The target was the ATP-dependent Clp protease adapter protein ClpS from Candidatus Nitrosoglobus terrae: MGWLMGKLYPDEGNKDIFAIGVAKPKIKPPSMYKVVMLNDDYTPMEFVVKILQTFFAMNLEQATRIMWQVHIEGQGICGVFTYEIAETKMAQVNEYSVNNQHPLKCILEKA

The starting design was a 65-residue minibinder: QEEEEEEEARRRRRRELIEMFKDMIEYVERFIERKKRQGRRLSPREMRSIIEFFAFAAKQLEKQQ

The predicted pose of the binder on its target:
Amino acid sequence: MGWLMGKLYPDEGNKDIFAIGVAKPKIKPPSMYKVVMLNDDYTPMEFVVKILQTFFAMNLEQATRIMWQVHIEGQGICGVFTYEIAETKMAQVNEYSVNNQHPLKCILEKA
Amino acid sequence: QEEEEEEEARRRRRRELIEMFKDMIEYVERFIERKKRQGRRLSPREMRSIIEFFAFAAKQLEKQQ
Repeated sequence: MGWLMGKLYPDEGNKDIFAIGVAKPKIKPPSMYKVVMLNDDYTPMEFVVKILQTFFAMNLEQATRIMWQVHIEGQGICGVFTYEIAETKMAQVNEYSVNNQHPLKCILEKA
Repeated sequence: QEEEEEEEARRRRRRELIEMFKDMIEYVERFIERKKRQGRRLSPREMRSIIEFFAFAAKQLEKQQ
């Protein structure tokens, strides 16, 4: 972001000092995001379980537990991913739900 | 021989579903006990969710018969 600002002192060899102390790559770990499924009172339980098995690789027992949590607690965590993957998972669930005439939705939350 | 292997696989799947059903009963028992500890009654929505949950479980067992 501040690479162009390193031109403040065009004459000196150490102007890059202020761009600076970051000469080594300090790549922060990518932020992780939870894909959170939201309860509604209309989507059938079988559909919720199918979504969890299909898009989040859960077996029947895991999917049933998360489905119950969504119904009882109002929401449940389907998985934790990098932003791009989490967004893709959310979009897949939301699109599949619309295509099957269900209001089921997922959202993202920063982990 | 092949018939025996298919039957054993069917029995194994049935046992796995029965264990899942037992777990589901435990989930509901924990939920009801939590409500009781809080001095709360089950709402109509919560009662409907429990009924639907067991209907779902029964349907999974039926598919494996």

The site was a mostly helical face of ClpS. Target Met45, Val49, Leu60, Thr64, Met67, Trp68, His71 and Ile72 offered packing surface, alongside charged Glu46, Glu61, Arg65 and Glu73, with Asn39 and Asp41 in a neighbouring loop. The binder lay against it with two helices. All structures and binding effects here were computed, not measured. Each mutant was made from the incumbent, the best design up to that point, and compared with it.

## Mutant 1

Scoring of Arg34→Gly + Ile50→Leu placed it below the incumbent. Binder Arg34, on the first helix, had formed a salt bridge with target Glu73, which glycine could not replace. Leu50, on the second helix, packed against target Trp68 where isoleucine had only grazed it. The lost bridge and glycine's poor helix propensity may have outweighed that gain.

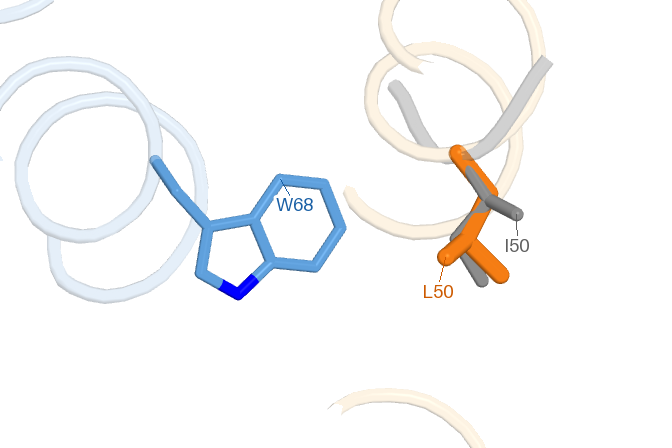
Ile50→Leu beside target Trp68, with the old side chain gray, the new one orange and target residues blue. Each close-up shows one of several predicted models, with close polar atoms joined by dashes; some don't hold up in repeat predictions, and the text doesn't count them.

## Mutant 2

According to the structural model, Glu52→Arg + Lys63→Glu decreased binding. Both edits reversed a charge on the second helix. Arg52 still lay against target Met45, but position 63 lost its salt bridge to target Glu46. Bringing more negative charge toward that acid was a plausible cost.

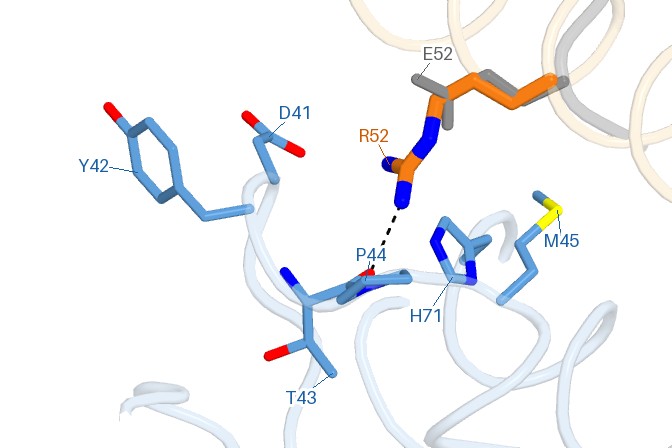
Glu52→Arg near target Asp41, Met45 and His71.

## Mutant 3

For Arg45→Lys + Lys63→Tyr, the model reported impaired binding. Binder Arg45 had both paired with target Asp41 and hydrogen-bonded to the backbone of target His71. Lysine, lacking arginine's broad array of donors, kept only the Asp41 interaction. Tyr63 also gave up the bridge to target Glu46, so either loss could have mattered.

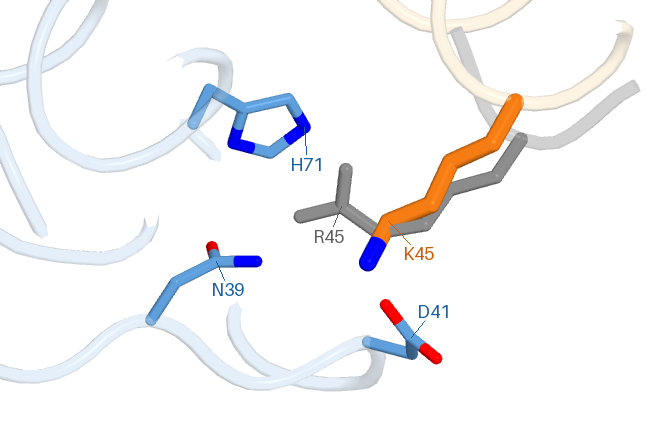
Arg45→Lys with target Asn39, Asp41 and His71.

## Mutant 4

With Phe53→His + Phe56→Met, the binder was predicted to hold far more loosely. No reliable pose emerged. On the second helix, Phe53 had covered target Met45, Thr64, Met67 and Trp68, while Phe56 extended the patch to Glu46 and Val49. A polar ring and a flexible chain probably suited this greasy surface poorly.

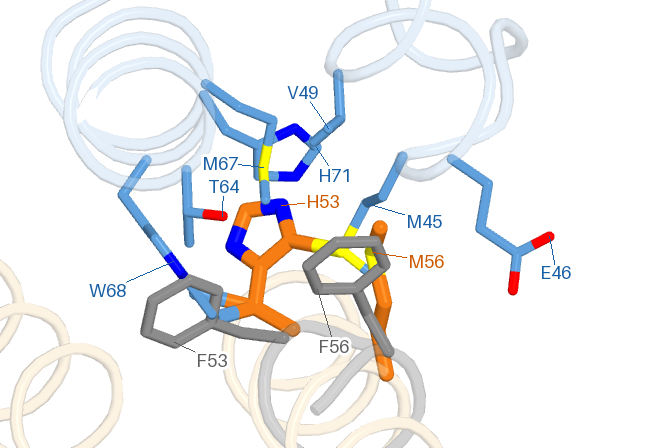
Phe53→His + Phe56→Met among target Met45, Val49, Met67 and Trp68.

## Mutant 5

Tyr27→Gln + Arg45→Tyr made for an essentially unchanged binder in the model. Gln27 lost the tyrosine's packing on target Trp68 and only brushed Arg65. Tyr45 gave up the salt bridge but packed on target Asp41 and His71, kept the His71 backbone hydrogen bond and added one to Asn39. Gains and losses may have cancelled, and the incumbent stayed.

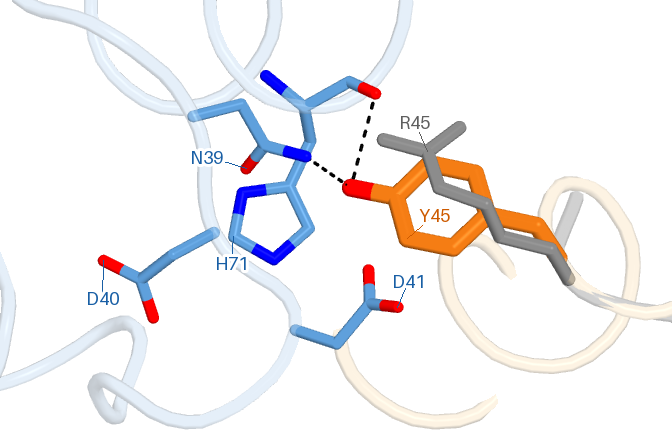
Arg45→Tyr with target Asn39, Asp41 and His71.

## Mutant 6

Predicted binding under Arg34→Val + Arg45→Met was impaired. Val34 no longer reached target Glu73, and Met45 of the binder rested on target Asp41 with neither salt bridge nor hydrogen bond. The pose shifted, suggesting that these polar links had helped position the helices.

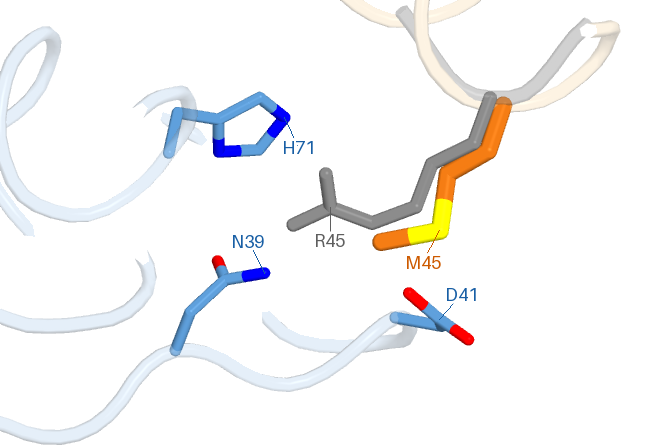
Arg45→Met near target Asn39, Asp41 and His71.

## Mutant 7

Scoring put Tyr27→Arg + Phe53→Tyr + Phe56→Tyr far below the incumbent. The model could not place it with confidence. The added hydroxyls may have been hard to accommodate against target Met45 and Met67, and Arg27 put a positive charge where tyrosine had packed on target Arg65.

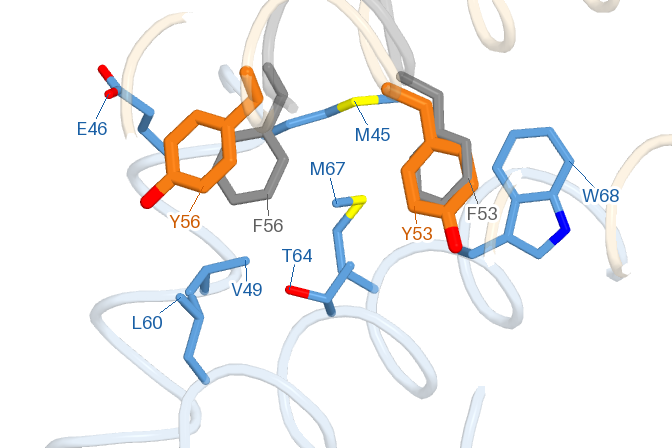
Phe53→Tyr + Phe56→Tyr laid onto the earlier design's pose, by target Met45, Val49, Met67 and Trp68.

## Mutant 8

According to the model, Glu52→Leu + Gln60→Lys sharply decreased binding. Binder Glu52 had packed on target Met45, and binder Gln60 had only skimmed target Glu46 and Leu60. No dependable pose resulted, and those modest contacts did not explain so large a drop.

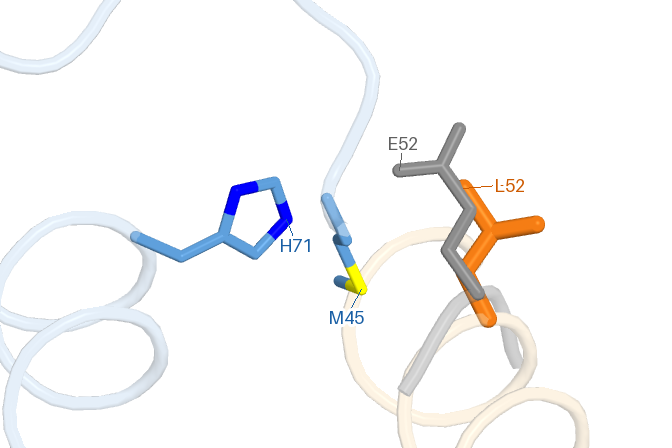
Glu52→Leu near target Met45 and His71.

## Mutant 9

Model output for Met24→Ile + Glu52→Asp indicated weaker binding. Ile24, on the first helix, added target Arg65 and Trp68 to the existing Thr64 contact, and Asp52 stayed on target Met45. However, both binder phenylalanines at 53 and 56 lost Thr64, and Phe53 also lost Met67. The new packing may have come at the expense of more valuable packing.

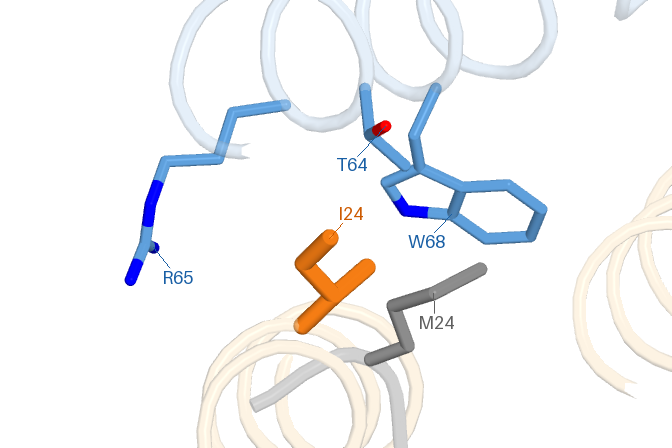
Met24→Ile against target Thr64, Arg65 and Trp68.

## Mutant 10

Leu17→Val + Glu52→Lys + Phe56→Met was predicted to bind much more loosely. Its pose was unresolved. Binder Leu17 had been marginal to target Leu60, whereas Phe56 had been extensively packed. Losing that ring was a likely cause, though the charge reversal beside target Met45 could have contributed.

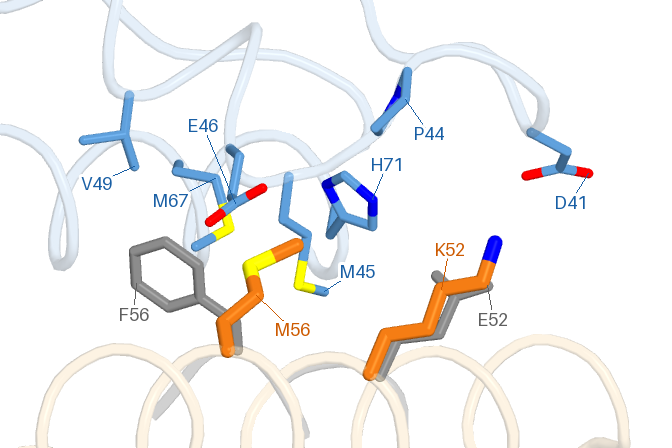
Glu52→Lys + Phe56→Met laid onto the earlier design's pose, near target Met45, Glu46 and Met67.

## Mutant 11

Met47→Lys + Ser49→Ile made for a far better predicted binder. Position 47 had no stable target contact before or after. Binder Ser49 had touched only target His71, while the larger, nonpolar isoleucine also reached Trp68. Filling the space beside these rings was the likelier explanation, although neither edit was tested alone. Both were carried forward in the new incumbent.

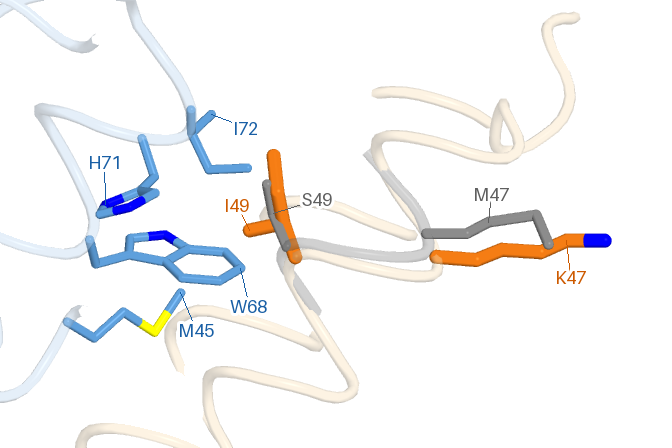
Met47→Lys + Ser49→Ile, with target Met45, Trp68, His71 and Ile72.

## Mutant 12

Computed binding under Arg45→Trp + Lys63→Trp was severely impaired. No trustworthy pose was found. The edits removed the charges that had paired with target Asp41 and Glu46. Since tyrosine had been tolerated at binder position 45, tryptophan's bulk or hydrogen-bonding geometry may have mattered more there than charge.

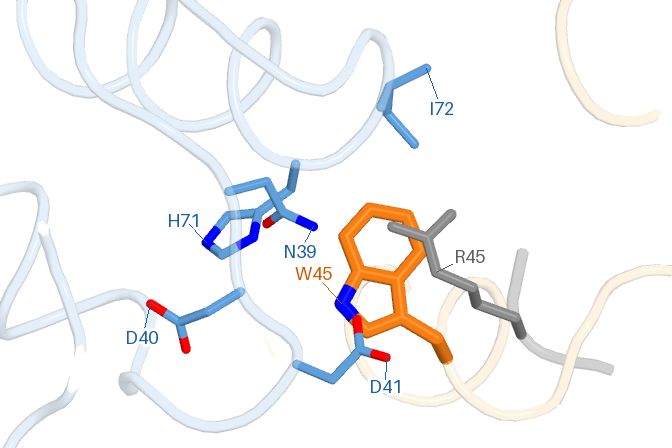
Arg45→Trp near target Asn39, Asp41, His71 and Ile72.

## Mutant 13

Scoring placed Glu16→Val + Phe31→Tyr well below the incumbent. Position 16 had no lasting target contact either way, and Tyr31 kept the packing on target Trp68 and Ile72. Elsewhere, binder Arg34 lost its bridge to Glu73 and Phe53 lost Met67. The hydroxyl may have disturbed the fit, or valine may have weakened the first helix.

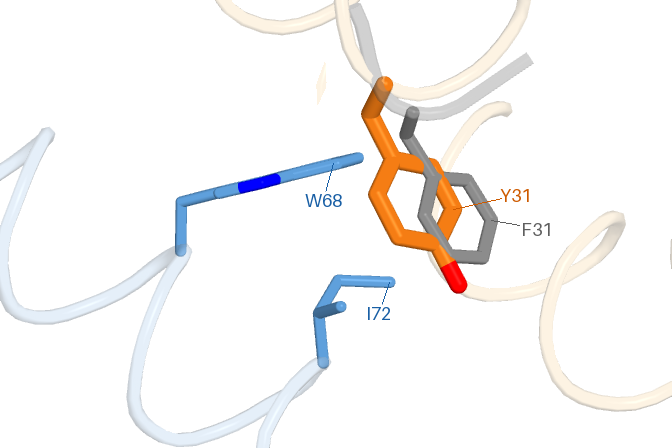
Phe31→Tyr against target Trp68 and Ile72.

## Mutant 14

In the structural model, Glu19→Asp + Phe53→Val greatly decreased binding. Val53 kept target Met45 and Trp68 but no longer reached Thr64 or Met67, probably leaving the core underfilled. Asp19, on the first helix, sat close to the like charge of target Glu61, which glutamate had scarcely touched.

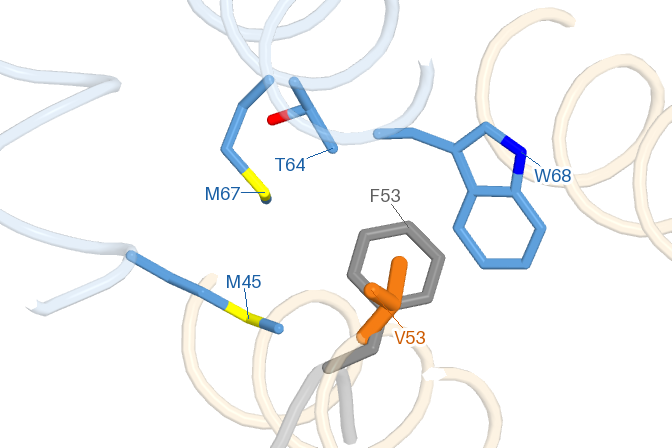
Phe53→Val among target Met45, Thr64, Met67 and Trp68.

## Mutant 15

For Glu19→Asp + Ile49→Leu, the model gave strongly impaired binding. It settled on no clear pose. Leucine's different branching may have fitted poorly where Ile49 had met target Trp68 and His71. However, Asp19 was shared with the previous mutant, so repulsion from target Glu61 remained another candidate.

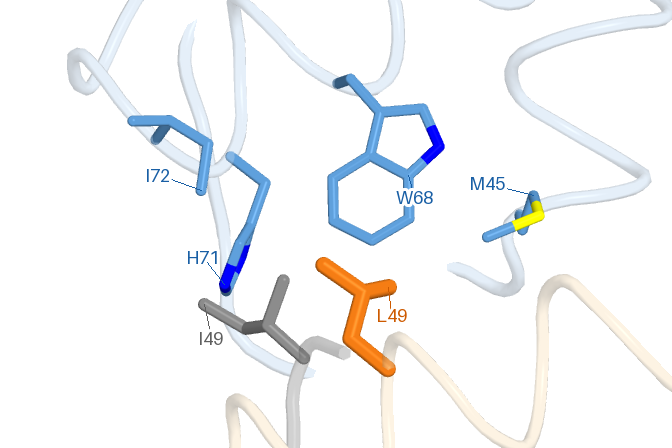
Ile49→Leu near target Trp68, His71 and Ile72.

## Mutant 16

Asp23→Ala + Tyr27→Leu + Lys59→Arg was predicted to bind more tightly. Ala23 replaced a like-charge approach to target Glu61 with packing on Glu61 and Arg65. Leu27 kept the contacts with target Arg65 and Trp68. Arg59 formed a salt bridge with target Glu46, against which the incumbent's lysine had only packed. Binder Glu26 also paired with Arg65, and Ile50 met Trp68. Better charge matching plausibly helped, and all three edits entered the new incumbent.

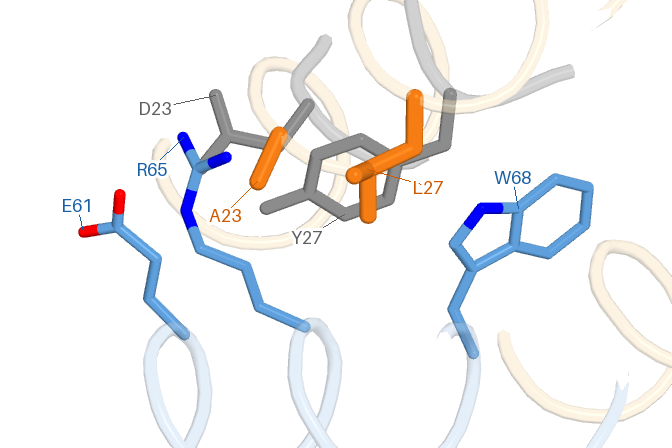
Asp23→Ala + Tyr27→Leu against target Glu61, Arg65 and Trp68.

## Mutant 17

Glu16→Tyr + Ile50→Trp made for a far worse predicted binder. Its placement was uncertain. In the incumbent, Glu16 packed on target Leu60 and Ile50 on target Trp68, so large rings may have crowded spaces that were already filled.

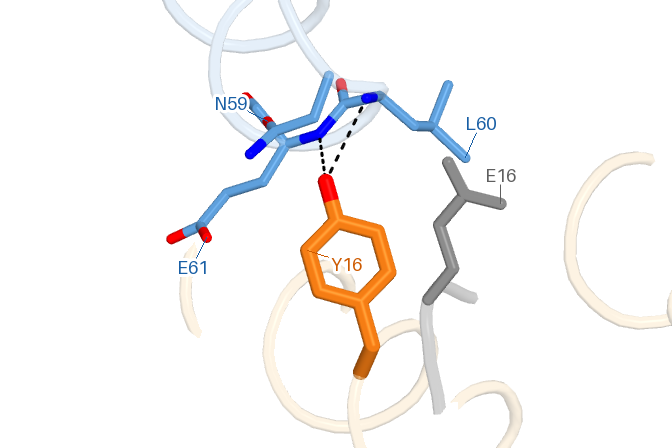
Glu16→Tyr near target Asn59, Leu60 and Glu61.

## What the target wants

The best design overall was mutant 16: QEEEEEEEARRRRRRELIEMFKAMIELVERFIERKKRQGRRLSPREKRIIIEFFAFAARQLEKQQ

It carried Asp23→Ala + Tyr27→Leu + Met47→Lys + Ser49→Ile + Lys59→Arg and was predicted to bind far better than the start, with a confidently modelled interface.

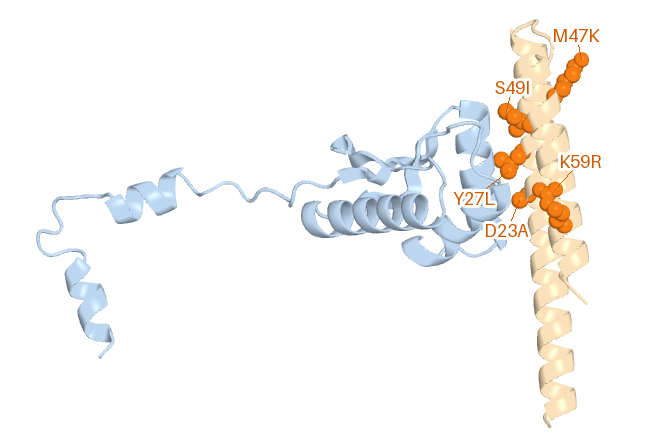
The final complex, with the target pale blue, the binder pale orange and side chains that differ from the start as orange spheres.

Because edits always came in combination, preferences at single positions are inferences. The predictions favored a nonpolar core, with binder Phe53 and Phe56 over target Met45 and Met67, and binder Leu27, Val28, Phe31, Ile49 and Ile50 around target Trp68. Binder Met20 and Met24 extended that packing across target Leu60 and Thr64.

At the rim, they favored complementary charges: binder Arg34 with target Glu73, Arg59 with Glu46, and Glu26 with Arg65, plus a small neutral residue at 23 beside target Glu61. Binder position 45 appeared to need a side chain that could hydrogen-bond to the target His71 backbone, as arginine and tyrosine did.

The predictions disfavored mutants that shrank the core phenylalanines or made them more polar, put tryptophan at binder positions 45, 50 or 63, or brought aspartate close to target Glu61. Every mutant replacing binder Glu52 also ranked lower, though its contacts did not show why.